A Nanobody Against the Phenylalanine Loop of a Fungal BTB Domain

A phenylalanine stands on a loop of this target with an aspartate on one side and an arginine on the other, offering a binder a greasy ring between two opposite charges. The target is a BTB domain-containing protein from the fungus Rhizoctonia solani, and BTB domains are well known for mediating contacts between proteins. The binder is a nanobody, a single antibody domain that reaches its target mainly through three loops, CDR1, CDR2 and CDR3. Every structure and every outcome below is a computer model's opinion of the interface; nothing was measured in a laboratory.

The target sequence: MAQQYEQKYTVCLQGHEFALRRSQIEFDGPNYFTACFLGDFREAETRRIELDRDPDLFRVVVSYLNGYVVLPLNEKSLPGGASLRPTLLNLRADAHFYQLDGLLKACDEEFDRRKSRYIVLGFKYRLYDHEVENAEVHGETCE

The starting nanobody: EVQLVESGGGLVQAGGSLRLSCVASGISLSGRLVAWYRQPPGNERDWVATIHGGKTSYADSVKGRFTVSRDNAKNTLYLQMNSLEPEDTATYYCWDFKKDIWGQGTLVTVSS

Folding the sequences together gives this model.
Amino acid sequence: MAQQYEQKYTVCLQGHEFALRRSQIEFDGPNYFTACFLGDFREAETRRIELDRDPDLFRVVVSYLNGYVVLPLNEKSLPGGASLRPTLLNLRADAHFYQLDGLLKACDEEFDRRKSRYIVLGFKYRLYDHEVENAEVHGETCE
Amino acid sequence: EVQLVESGGGLVQAGGSLRLSCVASGISLSGRLVAWYRQPPGNERDWVATIHGGKTSYADSVKGRFTVSRDNAKNTLYLQMNSLEPEDTATYYCWDFKKDIWGQGTLVTVSS
Repeated sequence: MAQQYEQKYTVCLQGHEFALRRSQIEFDGPNYFTACFLGDFREAETRRIELDRDPDLFRVVVSYLNGYVVLPLNEKSLPGGASLRPTLLNLRADAHFYQLDGLLKACDEEFDRRKSRYIVLGFKYRLYDHEVENAEVHGETCE
Repeated sequence: EVQLVESGGGLVQAGGSLRLSCVASGISLSGRLVAWYRQPPGNERDWVATIHGGKTSYADSVKGRFTVSRDNAKNTLYLQMNSLEPEDTATYYCWDFKKDIWGQGTLVTVSS
């Protein structure tokens, strides 16, 4: 009967509210949310965090906290005008900020996977734009 | 090996100021969630202030009087304590959340 008041943790980002359960907060080991909500900080009493970070990226973070695989990012699913590399960098920055080690590792593995594809291809004509694209473009899939 | 070493404690008159330092070795404090706690004599350890990224947070009892900051070049966490009150008398500890590591503490005594 009586689990409701202990299972709702509010994260508000730029006016967008997300209600999280304890299992989501604890999914990726000790992290920013466990420190704030389950520790000694003010947010443990109020059960509320106010942040000035991107709520669209936070939807990806919540999917991750639910146990979903969120990488690689689907370029077609990005918000209009968004590029894949900036979005991945920002997701990595958020994973670092939230101290979500699993998500941070997944972001780093995605960057490494992209670098490995450049090394494997190695062809000058696909790499002459490479000083701009060397860390960012799928060499095999670009052309 | 990761270590946190607090310093700067001592005896100070009420209304005075004191600056505590916590020097880290074995990890970089940059970007990490680190905090100050204090343990008054005969009491439990209480949260004082937290710094995480560029954001700071304070317990109500110290808000407006204490300031936490971090010098990444010196790998040092600071607690500037102003307008000290006898109730601030405690052993002050720094703490790294992710490693769950505490320093040995530094004693602050505020006389009336």

Residues are numbered sequentially along each chain, not by an antibody scheme. The loop phenylalanine is target F41, flanked by D40 and R42. In the starting model, binder L33 (CDR1), T50 (CDR2) and W47 (framework) packed against it. Binder Y37 hydrogen-bonded to target D40, and binder D60 formed a salt bridge with target R42, while K63 brought an unhelpful like charge near that arginine. Binder H52 in CDR2 lay against target Y32 and F97 and hydrogen-bonded to the backbone of F97. In CDR3, binder F97 packed on target P30, N31 and A35, and binder K98 paired with target D101 while hydrogen-bonding to the backbone of P30 and Q99.

The first candidate carried three CDR2 mutations, H52G/S57T/A59G. It was predicted to bind far worse than the starting design, which was kept. H52 had supplied ring contacts and a hydrogen bond, whereas S57 and A59 only grazed target R42. The model could not place this candidate with confidence. Glycine has no side chain to replace the histidine's contacts, which may have contributed, but the three changes were not separated.

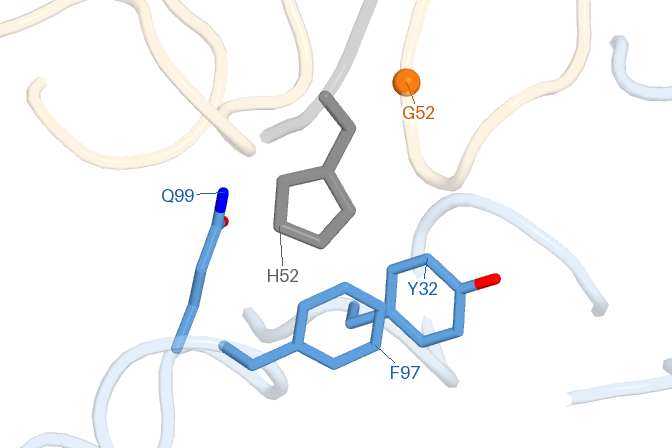
Close-up of H52G, with the old side chain in gray, the new one in orange and target residues Y32, F97 and Q99 in blue. In every panel, a dashed line is a polar contact in that particular model; some don't hold up in repeat predictions, and the text doesn't count them.

The next candidate tested T56I, also in CDR2. Predicted binding was about the same, and the starting design stayed in place. Neither the threonine nor the isoleucine made a steady contact with the target, so exchanging a polar side chain for a greasy one probably had little to act on.

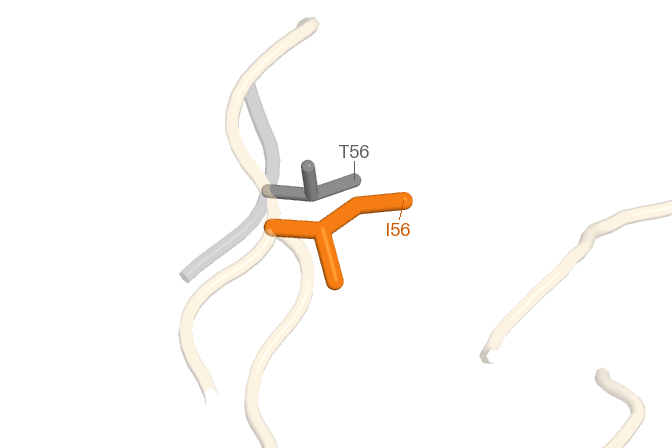
Close-up of T56I, with no target residue near enough to be drawn.

R32Q/S57D/F97E then changed all three loops at once. The predicted effect was strongly negative, and none of these mutations was carried forward. Binder R32 had made only a marginal contact with target Q99, and S57 a similarly light one with R42, but binder F97 had packed on target P30, N31 and A35. No reliable placement emerged for the candidate. A charged glutamate is a poor substitute for a phenylalanine in such packing, a plausible factor, though the trio cannot be untangled here.

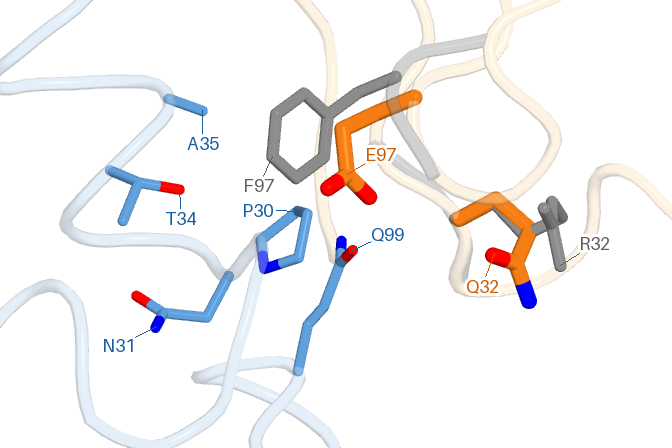
Close-up of F97E and R32Q laid onto the earlier design's pose, with target residues P30, N31, T34, A35 and Q99.

G53F placed an aromatic ring in CDR2 where there had been no side chain. Predicted binding was far stronger, and the mutation was carried forward in a new best design so far. G53 had made no steady contact; F53 packed on target H96 and F97, and neighboring H52 gained packing on target Q99. The likely reason is that a large aromatic side chain found other rings to lie against.

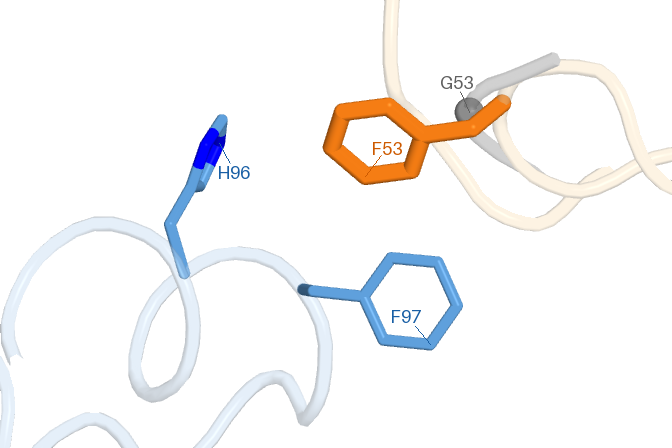
Close-up of G53F, with target residues H96 and F97.

The neighboring position was tested with G54D. The candidate was predicted to bind about as well as the best design so far, which was retained. Neither glycine nor aspartate touched the target steadily, so the added charge apparently had no partner there, favorable or otherwise.

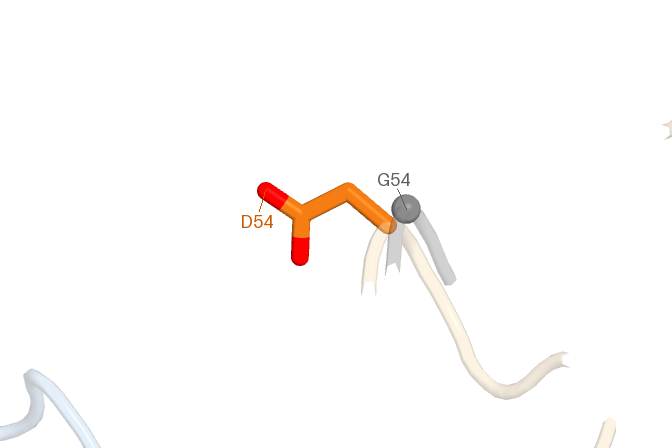
Close-up of G54D, with no target residue near enough to be drawn.

K98G removed the lysine side chain from CDR3. This candidate was predicted to bind far worse, and K98 was kept. The lysine had formed a salt bridge with target D101 and hydrogen bonds to the backbone of P30 and Q99. Glycine can offer none of these side-chain interactions, and the model no longer settled on a dependable pose. As this was a single change, the loss points to the lysine itself.

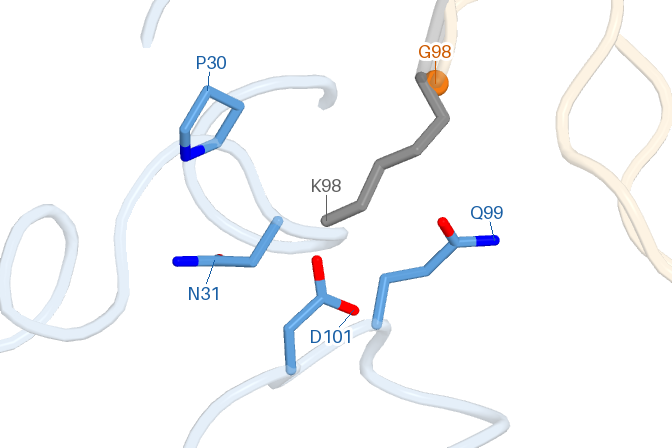
Close-up of K98G laid onto the earlier design's pose, with target residues P30, N31, Q99 and D101.

F97Y, one position earlier in CDR3, added a single hydroxyl group to the binder's phenylalanine. Predicted binding was much weaker, so the phenylalanine remained. The tyrosine still packed on target P30 and A35, and it gained hydrogen bonds to T34 and to the backbone of A35. Binder L33 also picked up packing on target A35. But the contact with N31 disappeared, binder Y37 and W47 no longer packed on target D40, and H52 lost Q99. The polar hydroxyl may have fitted only at the expense of contacts elsewhere.

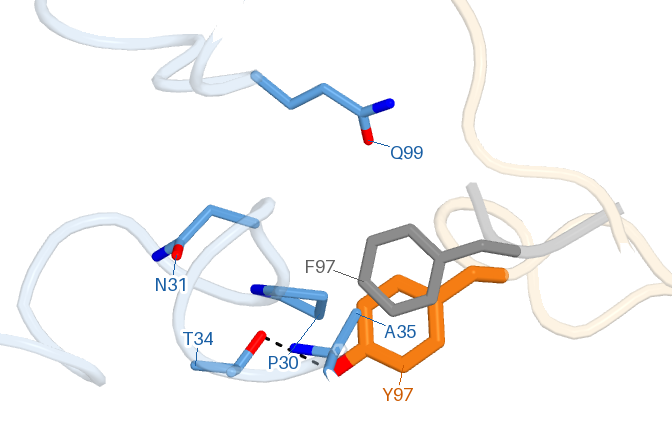
Close-up of F97Y, with target residues P30, N31, T34, A35 and Q99.

H52F/F97E/K98R altered three contact residues together. The predicted effect was again strongly negative, and the best design so far did not change. H52 had packed on target Y32, F97 and Q99 and hydrogen-bonded to the backbone of F97; binder F97 and K98 held their contacts around P30 and D101. The candidate had no trustworthy pose. Phenylalanine cannot make the histidine's side-chain hydrogen bond, and glutamate puts a charge where a greasy ring had packed, but the share of each mutation is unknown. In particular, this result does not show whether arginine could stand in for K98.

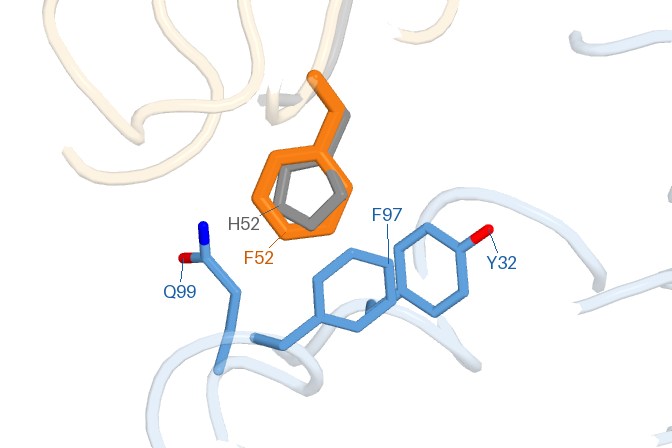
Close-up of H52F laid onto the earlier design's pose, with target residues Y32, F97 and Q99.

S57D introduced a negative charge in CDR2. The candidate was predicted to bind better, and D57 joined F53 in the best design so far. The serine had only skimmed target E43. The aspartate formed a salt bridge with target R42, although it also sat near the like charge of E43, and binder A35 gained packing on F41. Attraction to the arginine probably outweighed repulsion from the glutamate. This gain also makes S57D an unlikely culprit in the earlier triple mutant that contained it.

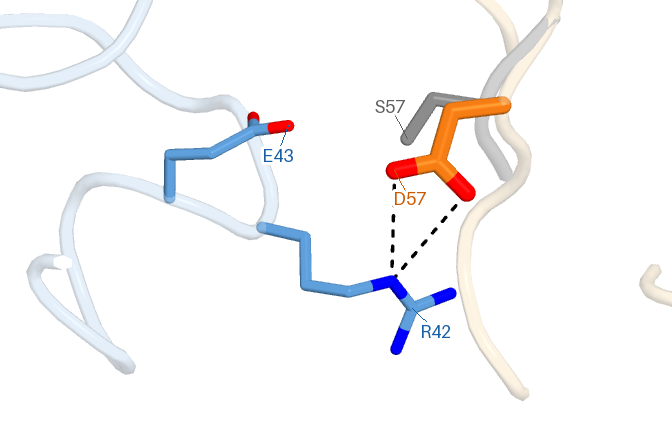
Close-up of S57D, with target residues R42 and E43.

K99L replaced a charged CDR3 side chain with a greasy one. Predicted binding was essentially unchanged, and K99 was kept for the time being. Neither residue made a steady contact with the target, in sharp contrast to K98 next door, so the change of character seems to have mattered little.

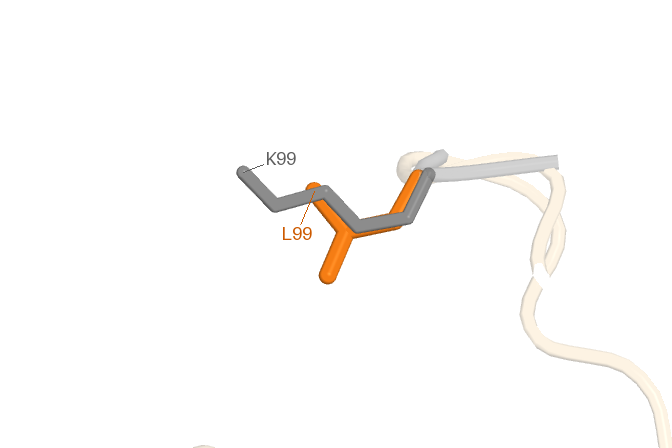
Close-up of K99L, with no target residue near enough to be drawn.

D57E kept the new negative charge but lengthened its side chain. It was predicted to bind worse than the best design so far, and the aspartate stayed. The glutamate had the same kinds of contact as the aspartate, a salt bridge with target R42 and a like charge near E43. The listed contacts therefore do not explain the drop; the extra length is the obvious difference, but how it would hurt is unclear.

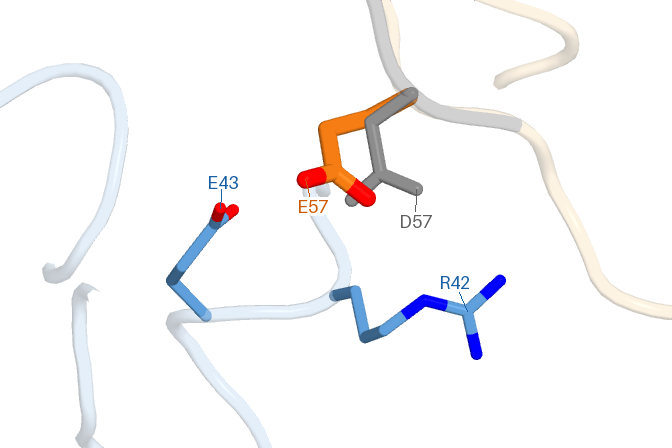
Close-up of D57E, with target residues R42 and E43.

L33R put a long, positively charged side chain in CDR1. Predicted binding was far weaker, and L33 was retained. The leucine had packed on target Y32 and F41, and with arginine the model lost its confident placement. A charged group is probably a poor replacement for a greasy one packed against these two aromatic residues.

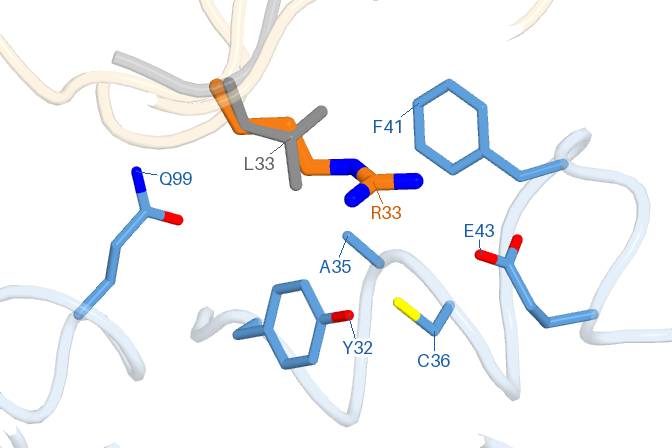
Close-up of L33R, with target residues Y32, A35, C36, F41, E43 and Q99.

T50I enlarged and greased a CDR2 side chain already at the interface. The candidate was predicted to bind about equally well, and T50 stayed. Both side chains packed on target F41. Around them, binder Y37 gained packing on F41 and W47 a hydrogen bond to the backbone of D40, while H52 lost its packing on Q99. These gains and losses may roughly have cancelled.

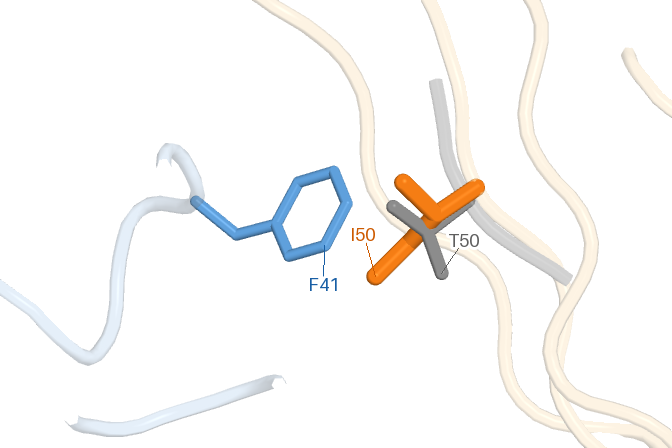
Close-up of T50I, with target residue F41.

R32W/L33G/A59I spread its changes over CDR1 and CDR2. The predicted effect was strongly negative, and all three original residues were kept. R32 and A59 had made only light contacts, with target Q99 and R42 respectively, while L33 packed on Y32 and F41. No confident pose survived. Losing the leucine side chain would fit the harm seen with L33R, but the other two mutations may have contributed.

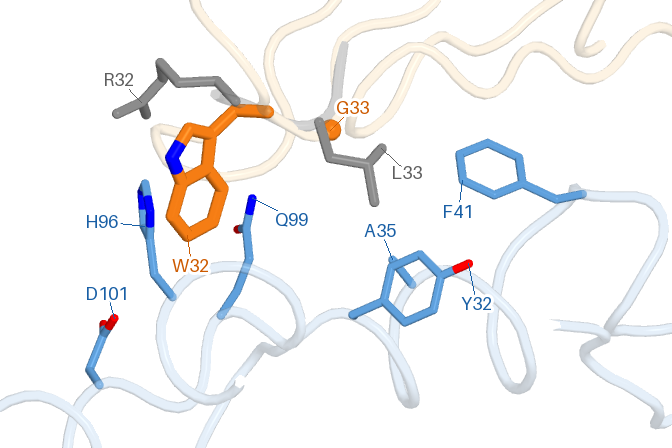
Close-up of R32W and L33G laid onto the earlier design's pose, with target residues Y32, A35, F41, H96, Q99 and D101.

V34L/K55I/K99L combined changes in all three loops. Predicted binding was stronger, and all three mutations were carried forward. At position 55, the lysine had only brushed target Y32, E50 and L51, whereas the isoleucine packed on target F97. Positions 34 and 99 had no steady target contact before or after. K99L had been neutral alone, so the gain more likely involves K55I, V34L or both; a greasy side chain meeting target F97 is a reasonable but unproven explanation.

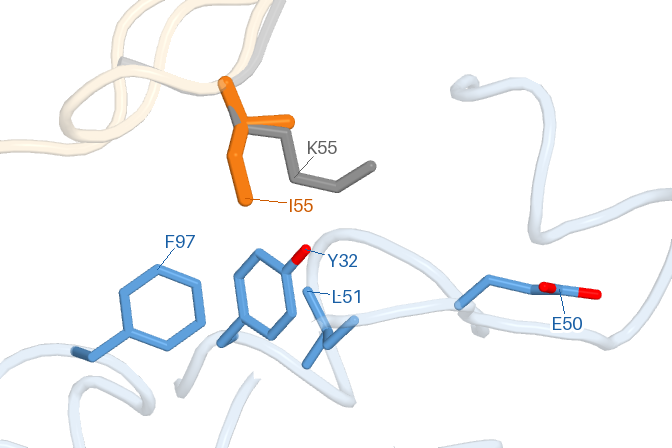
Close-up of K55I, with target residues Y32, E50, L51 and F97.

A35F enlarged a small CDR1 side chain facing the loop phenylalanine. The candidate was predicted to bind far worse, and A35 was kept. Both residues packed on target F41, but with the larger ring in place, binder L33 and W95 lost their own packing there. The added bulk probably crowded out its neighbors.

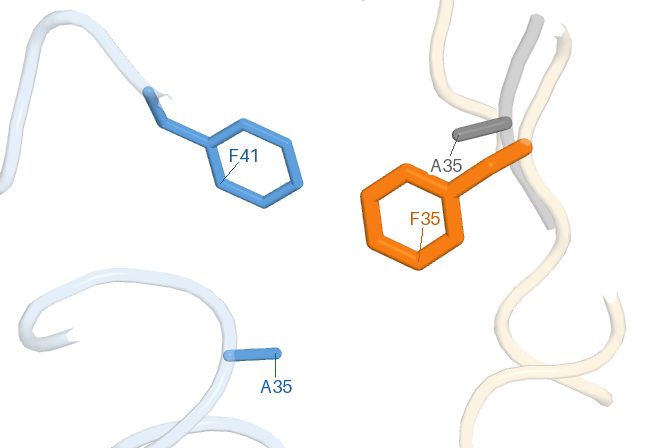
Close-up of A35F, with target residues A35 and F41.

S28T/L99K/D100N paired a CDR1 change with two in CDR3, one of them restoring the original lysine at position 99. Predicted binding was about the same, and the best design so far stood. None of the three positions touched the target steadily with either residue, which fits the flat result.

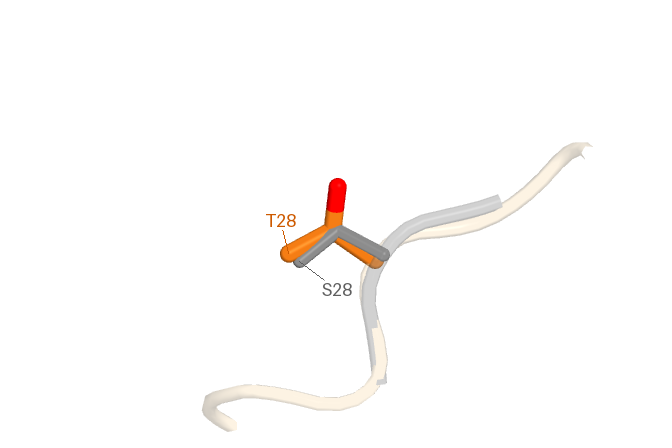
Close-up of S28T, with no target residue near enough to be drawn.

The overall best design therefore carried V34L, G53F, K55I, S57D and K99L, and it was predicted to bind far better than the starting nanobody.

The final nanobody: EVQLVESGGGLVQAGGSLRLSCVASGISLSGRLLAWYRQPPGNERDWVATIHFGITDYADSVKGRFTVSRDNAKNTLYLQMNSLEPEDTATYYCWDFKLDIWGQGTLVTVSS

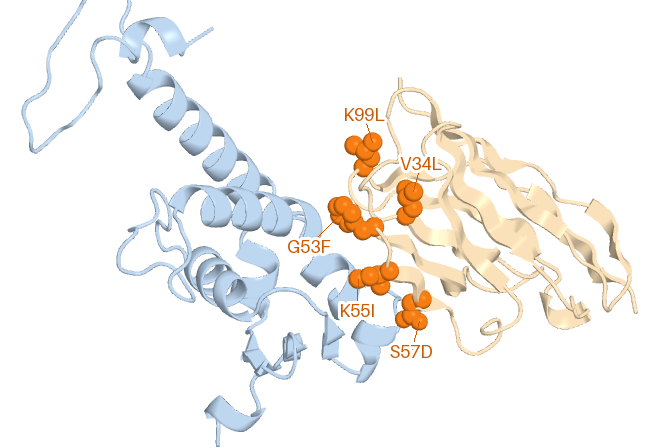
The whole final complex, with the target in pale blue, the binder in pale orange and the side chains that differ from the start shown as orange spheres.

For this target, the predictions favored a binder that surrounded F41 with snugly fitting, mostly greasy side chains. Leucine served well at binder position 33, where arginine did great harm, and position 35 needed to stay small. Position 50 accepted threonine or isoleucine. Across the neighboring aromatic patch, a phenylalanine at position 53 met target H96 and F97, and isoleucine at 55 probably helped. H52 is best kept for its packing and hydrogen bond, though its replacements were tried only alongside other changes.

Charge had to be placed with care. Target R42 favored an acidic partner, with aspartate at position 57 predicted to be better than serine or glutamate, alongside the existing D60. Target D101 called for the lysine at position 98; arginine there remains unresolved. Next to it, position 97 favored a plain phenylalanine, since even tyrosine's extra hydroxyl was costly. Changes at 54, 56 and 99 had little predicted effect, so effort is better spent where side chains meet the target. Above all, the predictions advise against putting charge into the greasy contacts, adding bulk beside F41, or giving up the lysine that reaches D101.